Side-chain edits to a minibinder against a bacterial phosphoesterase

The starting design was an 86-residue minibinder set against a bacterial phosphoesterase, on a surface made of strands and their neighbouring loops. All structures and binding effects described here were predicted by computation, and none was measured in a laboratory.

Target sequence: MKKLAVISDIHDNLANLDKALQYILKKTEVNYLIFTGDGQSFEVWQKIDQLPFPTFGAIGNADVTLVDRLKDLKNIKIFDPLGKIEIANRKIIFNHYPDIVKQALNSTEKKYDLALHGHTHQPWEEYYQGTRILNPGNIANLLYSPSFALIDLDDMKSKLIFLNEI

Starting binder sequence: MSKKRKLRIIIFDEETGKEIEYVDVSEEFLDRVLAFLRNNFPQYAKGKPMVSESDDPDKPSKAIQVALDLEQAEKFIEFAEKLKKQ

Here is the predicted structure of the unmutated complex.
């Protein structure tokens, strides 16, 4: 069984991040995590870097002043301008911005199983040129209820987790 | 006590990001709710809310968040209340 957690838009809310990560580590069998950006503080990125499984990240608008410091992180693989990974035989692209993801999908040479973004803080799902695009919502609780997503990489079914329900 | 078969729809003011209200309907109406959003509100023409699920018998079995302006929210609540009566 292969499971992916997707988190985004944390904006230095360490308490909500801790709550999400505790759930992921103790109540799920997650094998991978993608962070689609806007940690805002180095401490957020450090906590994600310490996860005990492969972790991948994108730079958000709130992270631009941190980029030089983020090079010191050891485990998270950070992608800029576009995340492209293959995990559990699934081809996944991601970026903090939805327009960058859609721009990448306009290519006719590659098919992707999933595209991920953040930025808007709203949990969201749509199909664009045959590829599912997904936003896990925000951890920050600045707009809308805080959430993250879990994705089963075997059947590609997704589940949204609201932090106020765990 | 049993909310296992309910869909909770949490309605946010899209301008402020704050919750206005929620409505519970039978979970079987999820597709009808998504269709109403798609057909009546331009922000939902190309995408949809993600669905949260719960096995906890004290919680709704499914939940979604929607973001609407106040006029849209009034229209949506009227629709959702009619579904509750079915």
């Amino acid at each position: 069984m292969k499971k992916l957690a997707v988190i985004s838009d944390i904006h230095d809310n360490l308490a909500n991040l801790d709550k999400a990560l505790q759930y992921i580590l103790k109540k799920t069998e997650v094998n991978y995590l993608i962070f689609t950006g806007d940690g805002q503080s180095f401490e957020v990125w450090q906590k994600i870097d310490q996860l005990p499984f492969p972790t991948f990240g994108a730079i958000g608008n709130a992270d631009v002043t941190l980029v030089d410091r983020l090079k010191d992180l050891k485990n998270i693989k950070i992608f800029d301008p576009l995340g492209k990974i293959e995990i559990a035989n699934r081809k996944i692209i991601f970026n903090h911005y939805p327009d960058i993801v859609k721009q990448a999908l306009n290519s006719t040479e590659k098919k992707y199983d999933l595209a991920l973004h953040g930025h808007t803080h709203q949990p969201w799902e749509e199909y664009y040129q045959g590829t599912r695009i997904l936003n896990p919502g925000n951890i920050a609780n600045l707009l809308y209820s805080p959430s993250f997503a879990l994705i089963d990489l075997d059947d590609m079914k997704s589940k949204l987790i609201f932090l106020n329900e765990i | 006590m049993s909310k296992k078969r309910k869909l909770r729809i949490i309605i946010f003011d899209e301008e402020t990001g704050k919750e206005i209200e929620y409505v519970d309907v039978s979970e079987e109406f999820l597709d009808r709710v998504l269709a109403f959003l798609r057909n009546n509100f331009p922000q939902y023409a190309k995408g949809k809310p993600m669905v949260s699920e719960s096995d906890d018998p004290d919680k709704p079995s499914k939940a979604i968040q929607v973001a609407l302006d106040l006029e849209q929210a009034e229209k949506f609540i009227e629709f959702a209340e009619k579904l509750k009566k079915q």

A binder loop made backbone hydrogen bonds from Lys48 to the target's Glu125 and from Val51 to its Leu160. Between them, Met50 lay against target residues Pro123, Trp124, Leu134 and Leu160. Further along the binder, Ser52 met the target's Leu160 and Phe162, and Lys59 bonded to the backbone of its Glu165. The target's Tyr144 and Ser145 formed a second patch, held by binder residues Phe12, Gly17, Gln65 and Ala67. The binder's Tyr44 rested on target Trp124 and hydrogen-bonded to target Gln122. Each round of edits to the binder began from the running best.

Round 1. With F12S, G17V and G47V, the predicted interface was far worse than that of the starting design, and no reliable pose emerged. Serine removed the ring that had lain against the target's Tyr144 and Ser145. Valine may also have strained the loops at both glycines, including the one whose backbone bonded to Tyr144. The three effects could not be separated.

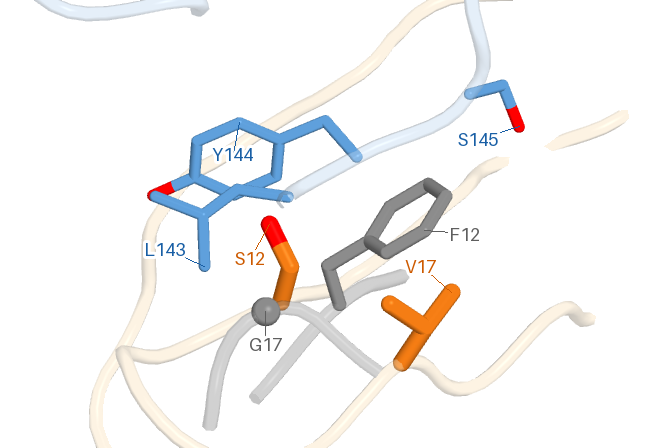
G17V and F12S near target Leu143, Tyr144 and Ser145, with the variant laid onto the earlier pose (old side chains gray, new ones orange, target residues blue). These views use one predicted model apiece and draw its polar contacts as dashes; only those that persist from model to model count as bonds in the text.

Round 2. F12P and A67K were flagged for a large predicted loss of affinity. Both new residues still touched the target's Tyr144, but three hydrogen bonds disappeared, from binder Gly17, Tyr44 and Lys59. New salt bridges to the target's Lys159 and Glu165 did not compensate. Proline, which lacks a backbone amide hydrogen, may have disturbed the first strand, and lysine may have been too long for position 67.

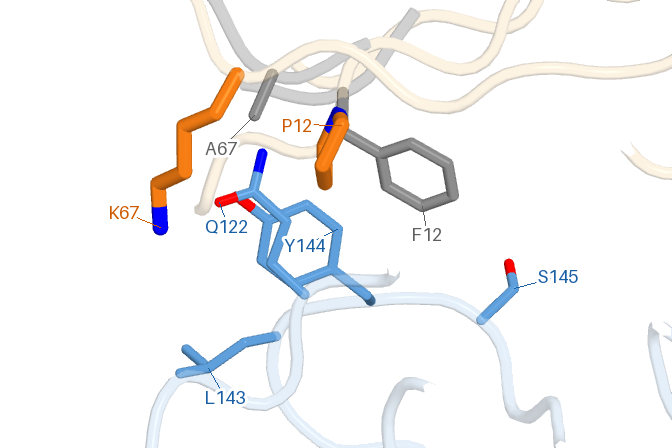
F12P and A67K beside target Gln122, Leu143, Tyr144 and Ser145.

Round 3. The binder was altered by E14V, Q43V and S52Y, and its modelled grip loosened greatly. Positions 14 and 43 remained marginal to the interface. Tyr52 spread over the target's Leu160, Ile161, Phe162 and Glu165, but lacked the serine's hydrogen bond to the Leu160 backbone, and binder Phe12 lost touch with target Ser145. The bulky ring may have shifted the binder despite its wider reach.

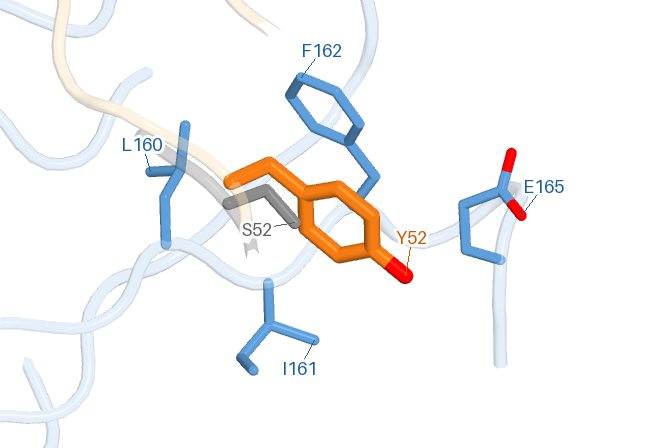
S52Y with target Leu160, Ile161, Phe162 and Glu165.

Round 4. V51K and K59L appeared to improve predicted binding, and both were carried forward in a new running best. Lys51 kept the backbone bond to the target's Leu160. On the loop, Leu59 lay against the target's Glu165 where lysine had bonded to its backbone, while binder Ser52 let go of Leu160. These contacts did not readily explain the gain, and neither edit could be credited alone.

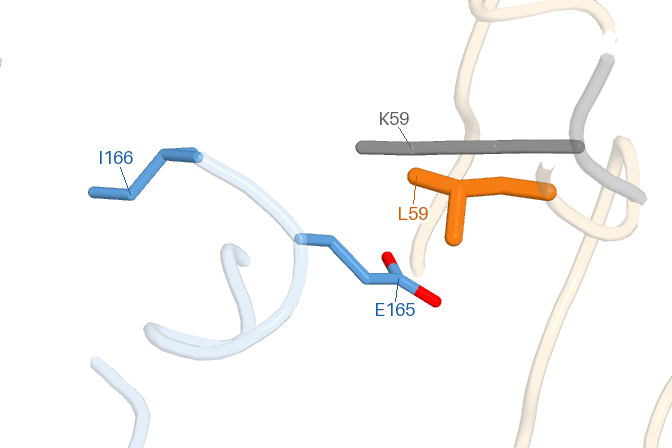
K59L next to target Glu165 and Ile166.

Round 5. For K48R and M50W, the computed interface was far poorer than that of the running best, with no dependable placement of the binder. Lys48 had held the target's Glu125 by both a backbone bond and a salt bridge, and arginine preserved the charge. The larger chemical change was at position 50, where a rigid double ring may have fitted the target's nonpolar patch less readily than flexible methionine.

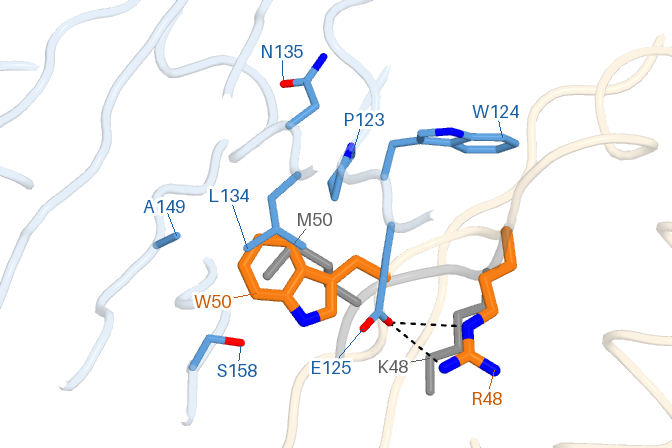
M50W and K48R with target Pro123, Trp124, Glu125, Leu134 and neighbouring residues.

Round 6. Q43W, E53Q and A63V drew a flag for a steep fall in predicted affinity. Trp43, on the second helix, gained contact with the target's Trp124, Gln53 stayed peripheral, and Val63 met the target's Phe162 as alanine had. However, binder Gly17 and Tyr44 lost their hydrogen bonds to target Tyr144 and Gln122, suggesting that the added bulk changed how the binder sat.

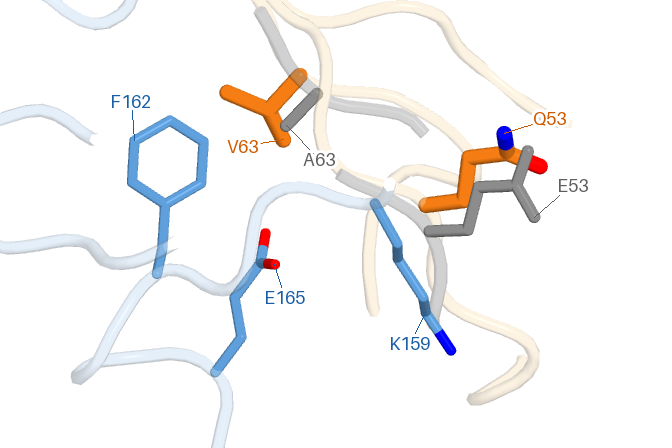
A63V and E53Q near target Lys159, Phe162 and Glu165.

Round 7. M50W and A67G left the modelled grip about as it was, and neither was retained. Trp50 extended to the target's Asn135, Ala149, Ser158 and Lys159 and made a backbone bond to its Pro123. Gly67 only grazed target Tyr144, although binder Gln65 now lay against that ring. The backbone bonds from binder Gly17 and Lys51 were lost. Tryptophan could therefore be accommodated, with gains and losses apparently cancelling.

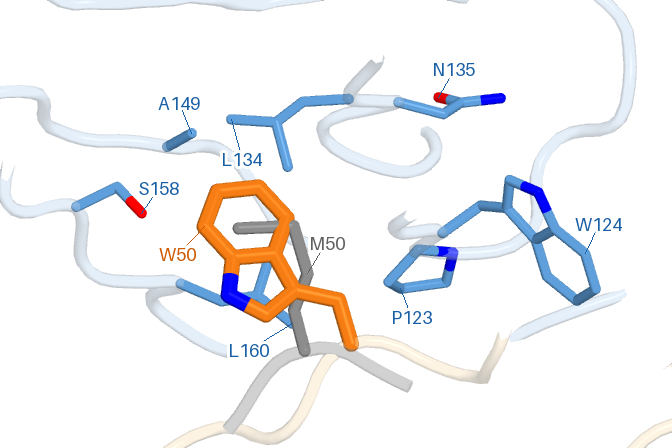
M50W among target Pro123, Trp124, Leu134, Asn135, Ala149, Ser158 and Leu160.

Round 8. K51V and A67L appeared to impair predicted binding severely. The restored Val51 lost the backbone bond to the target's Leu160, although valine had supported it in the starting design. Leu67 still contacted target Tyr144, but the hydrogen bonds from binder Gly17 and Tyr44 vanished. As with lysine in round 2, a longer side chain at position 67 may have crowded Tyr144 and Gln122.

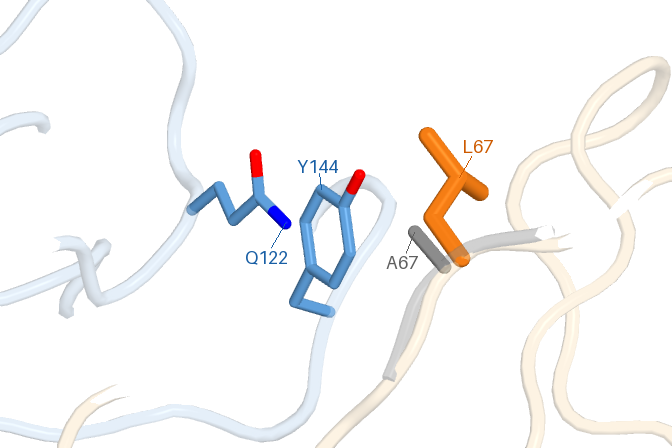
A67L beside target Gln122 and Tyr144.

Round 9. The interface predicted for Q43E, Q65E and A67V was better than that of the running best, and all three edits were carried forward. Glu43 remained at the fringe. On the third strand, Glu65 kept the bond to the target's Ser145 backbone and added one to its side chain, a natural pairing of carboxylate and hydroxyl. Val67 touched the target's Gln122 as well as Tyr144, plausibly filling the space without crowding it. Their separate contributions were unresolved.

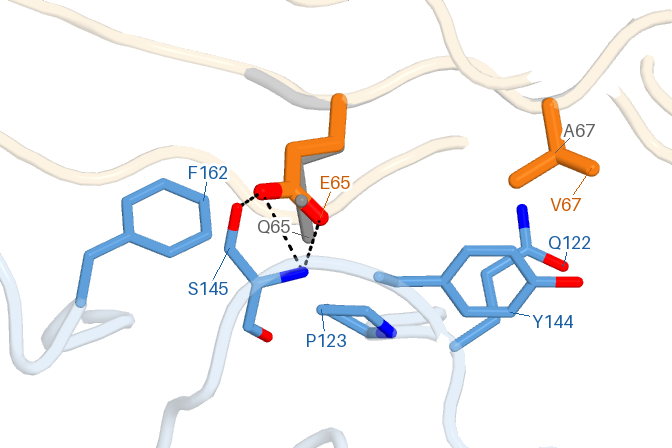
Q65E and A67V with target Gln122, Pro123, Tyr144, Ser145 and Phe162.

Round 10. P49S and E53K were flagged for a major loss of predicted affinity, and the binder had no convincing pose. Neither original residue had done more than brush the target, so direct contacts offered little explanation. Pro49 may have stiffened the loop carrying Met50, and the charge reversal at position 53 may have been unfavourable near the target's Lys159.

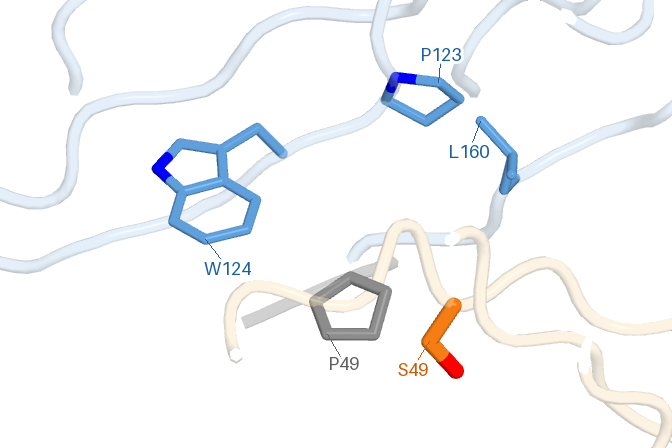
P49S near target Pro123, Trp124 and Leu160, with the variant laid onto the earlier pose.

Round 11. Under M50W and D56N, the computed grip became much weaker. Position 56 made no lasting contact with the target in either form. Trp50 again reached the target's Asn135, Ala149 and Ser158, and the backbone bonds from binder Gly17 and Lys51 again disappeared. Their loss in both this round and round 7 suggested that making room for tryptophan displaced the binder's main chain.

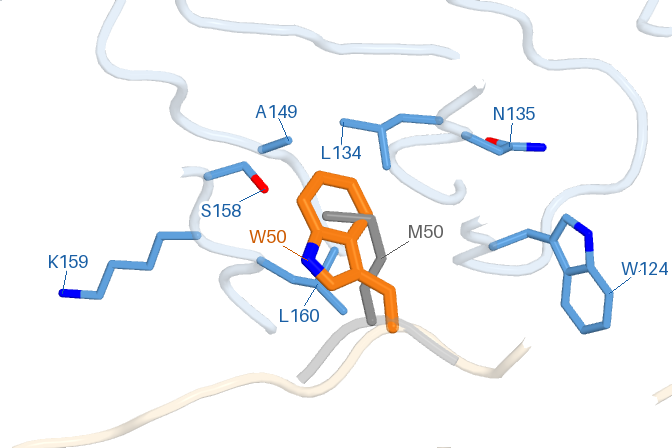
M50W with target Trp124, Leu134, Asn135, Ala149, Ser158, Lys159 and Leu160.

Round 12. F12Y and K46H appeared to weaken predicted binding. His46 stayed at the edge of the site. Tyr12, on the first strand, remained against the target's Tyr144 and gained hydrogen bonds to the backbone and side chain of its Ser145. Binder Gly17 nevertheless lost its bond to Tyr144, so accommodating the new hydroxyl may have cost more than it returned.

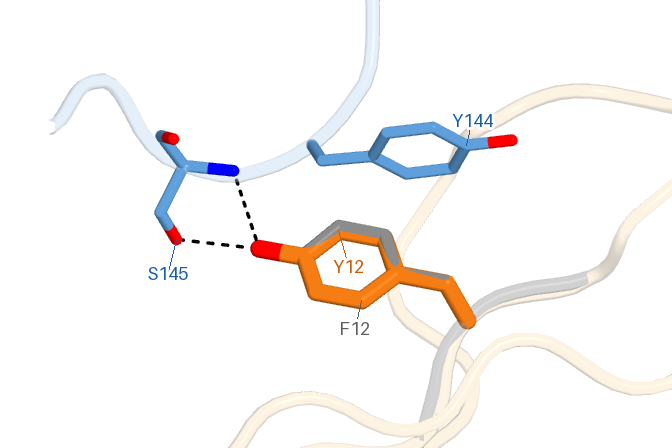
F12Y beside target Tyr144 and Ser145.

Round 13. E43Q and K48R gave a predicted interface roughly equal to that of the running best, which was kept. Gln43 scarcely reached the target's Trp124, while Arg48 preserved the backbone bond to its Glu125 and formed a salt bridge with it. Either long, basic residue thus seemed acceptable at position 48, and the gain in round 9 probably owed little to Glu43.

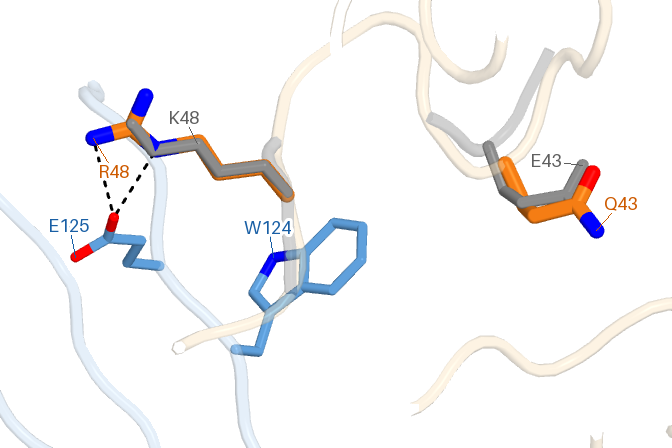
K48R and E43Q with target Trp124 and Glu125.

Round 14. M50F and E65F raised a flag for a sharp drop in predicted affinity, and the binder's position became uncertain. Phenylalanine at position 65 could not reproduce the glutamate's hydrogen bonds to the target's Ser145. At position 50, it may have been too rigid to follow the surface around target Trp124, Leu134 and Leu160.

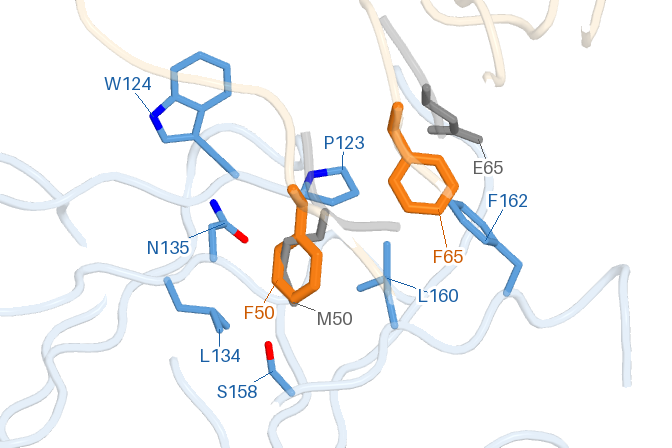
M50F and E65F with target Pro123, Trp124, Leu134, Leu160, Phe162 and neighbouring residues.

Round 15. Introducing K51V and V67G loosened the modelled grip considerably. Without a side chain, Gly67 hardly met the target's Gln122 and Tyr144, and binder Gly17 lost its backbone bond. Val51 failed to hold target Leu160, as in round 8, even though binder Ser52 regained its contacts there. Both patches seemed to suffer, so the loss could not be assigned to one edit.

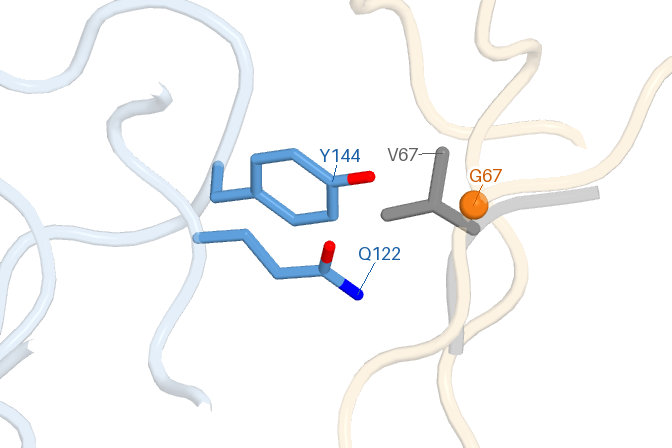
V67G beside target Gln122 and Tyr144.

Round 16. L59P and A63K appeared highly damaging to predicted binding, leaving no trustworthy pose. Leu59 had rested on the target's Glu165, and Ala63 on its Phe162. Proline may have reshaped the loop, while lysine placed a long, charged side chain where a methyl group had met an aromatic ring.

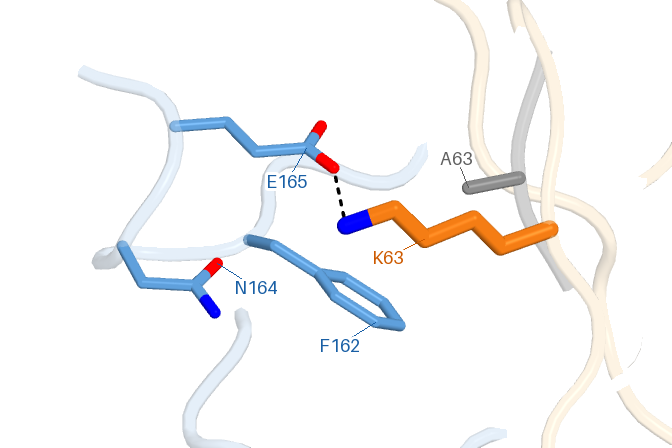
A63K near target Phe162, Asn164 and Glu165.

Round 17. With M50W, S52G and V67G, the computed interface fell far below that of the running best, and no pose could be assigned with confidence. The glycines removed the side chains of Ser52, which had touched the target's Phe162 and bonded to its Glu165, and Val67, which had met its Gln122 and Tyr144. A similar tryptophan and glycine pairing had been tolerated in round 7, so the loss of serine or the different background may have mattered.

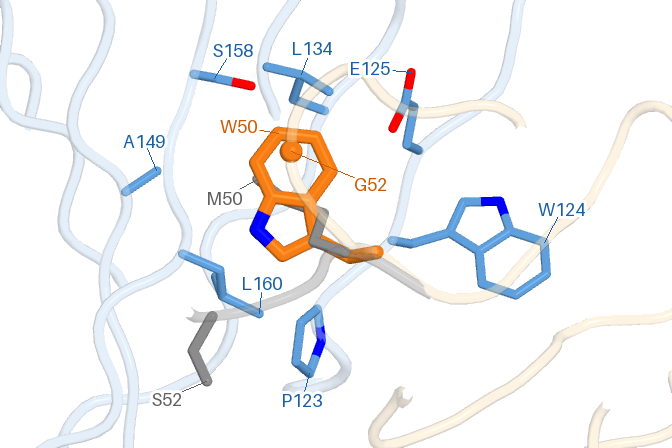
M50W and S52G with target Pro123, Trp124, Glu125, Leu134, Ala149, Ser158 and Leu160.

Round 18. K48T, P49L and E65M were flagged for a large decline in predicted affinity, and the binder found no well-defined pose. Threonine lacked the length and charge suited to the target's Glu125, leucine removed proline's restraint on the loop, and methionine was a poor hydrogen-bonding partner for target Ser145. Any of these could have contributed.

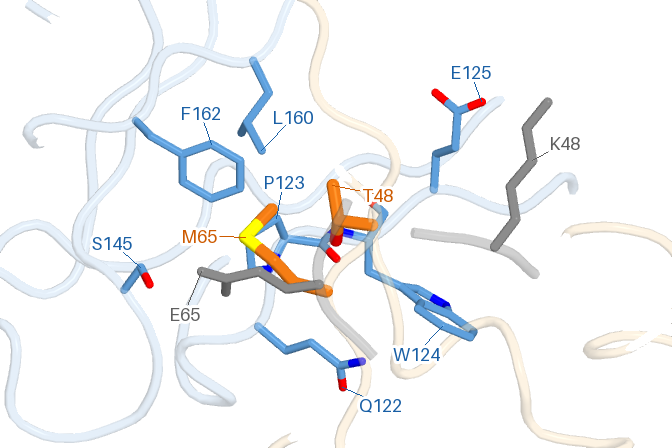
E65M and K48T near target Trp124, Glu125, Ser145 and Phe162, with the variant laid onto the earlier pose.

The best design overall came from round 9 and carried Q43E, V51K, K59L, Q65E and A67V. Its interface was confidently modelled, and its predicted binding was far better than that of the starting design.

Final binder sequence: MSKKRKLRIIIFDEETGKEIEYVDVSEEFLDRVLAFLRNNFPEYAKGKPMKSESDDPDLPSKAIEVVLDLEQAEKFIEFAEKLKKQ

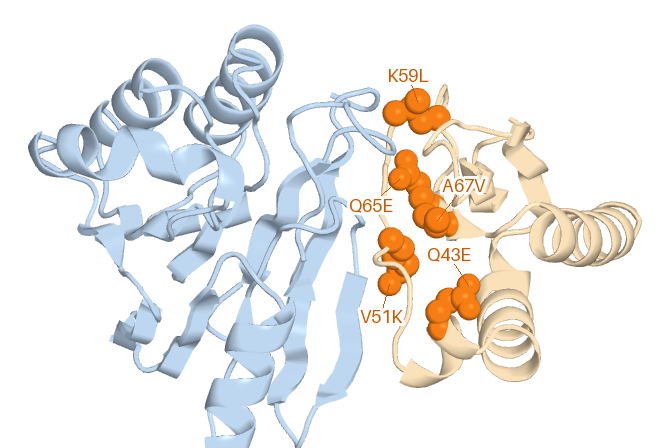
The whole final complex, with the target pale blue, the binder pale orange and the side chains that differ from the start as orange spheres.

Although edits were always tested in groups, the predictions favoured a consistent arrangement. The binder loop held the target's Glu125 and Leu160 by backbone bonds, with lysine or arginine at position 48 and lysine at 51. Between them, flexible Met50 covered the target's nonpolar patch, and Tyr44 lay nearby on target Trp124. The target's Tyr144 was best served by binder Phe12, Gly17 and a compact valine at 67, and its Ser145 by a hydrogen-bond acceptor, glutamate, at 65. Around target Phe162 and Glu165, the favoured binder residues were the small Ser52 and Ala63 and the nonpolar Leu59.

The predictions gave no reward for aromatic bulk at binder positions 50, 52 or 65, or for long side chains or glycine at 67. They also disfavoured designs that replaced Pro49, enlarged Ala63 or introduced proline at 12 or 59. Above all, they favoured keeping the backbone bonds to the target's Tyr144, Glu125 and Leu160 over adding side-chain contacts at their expense.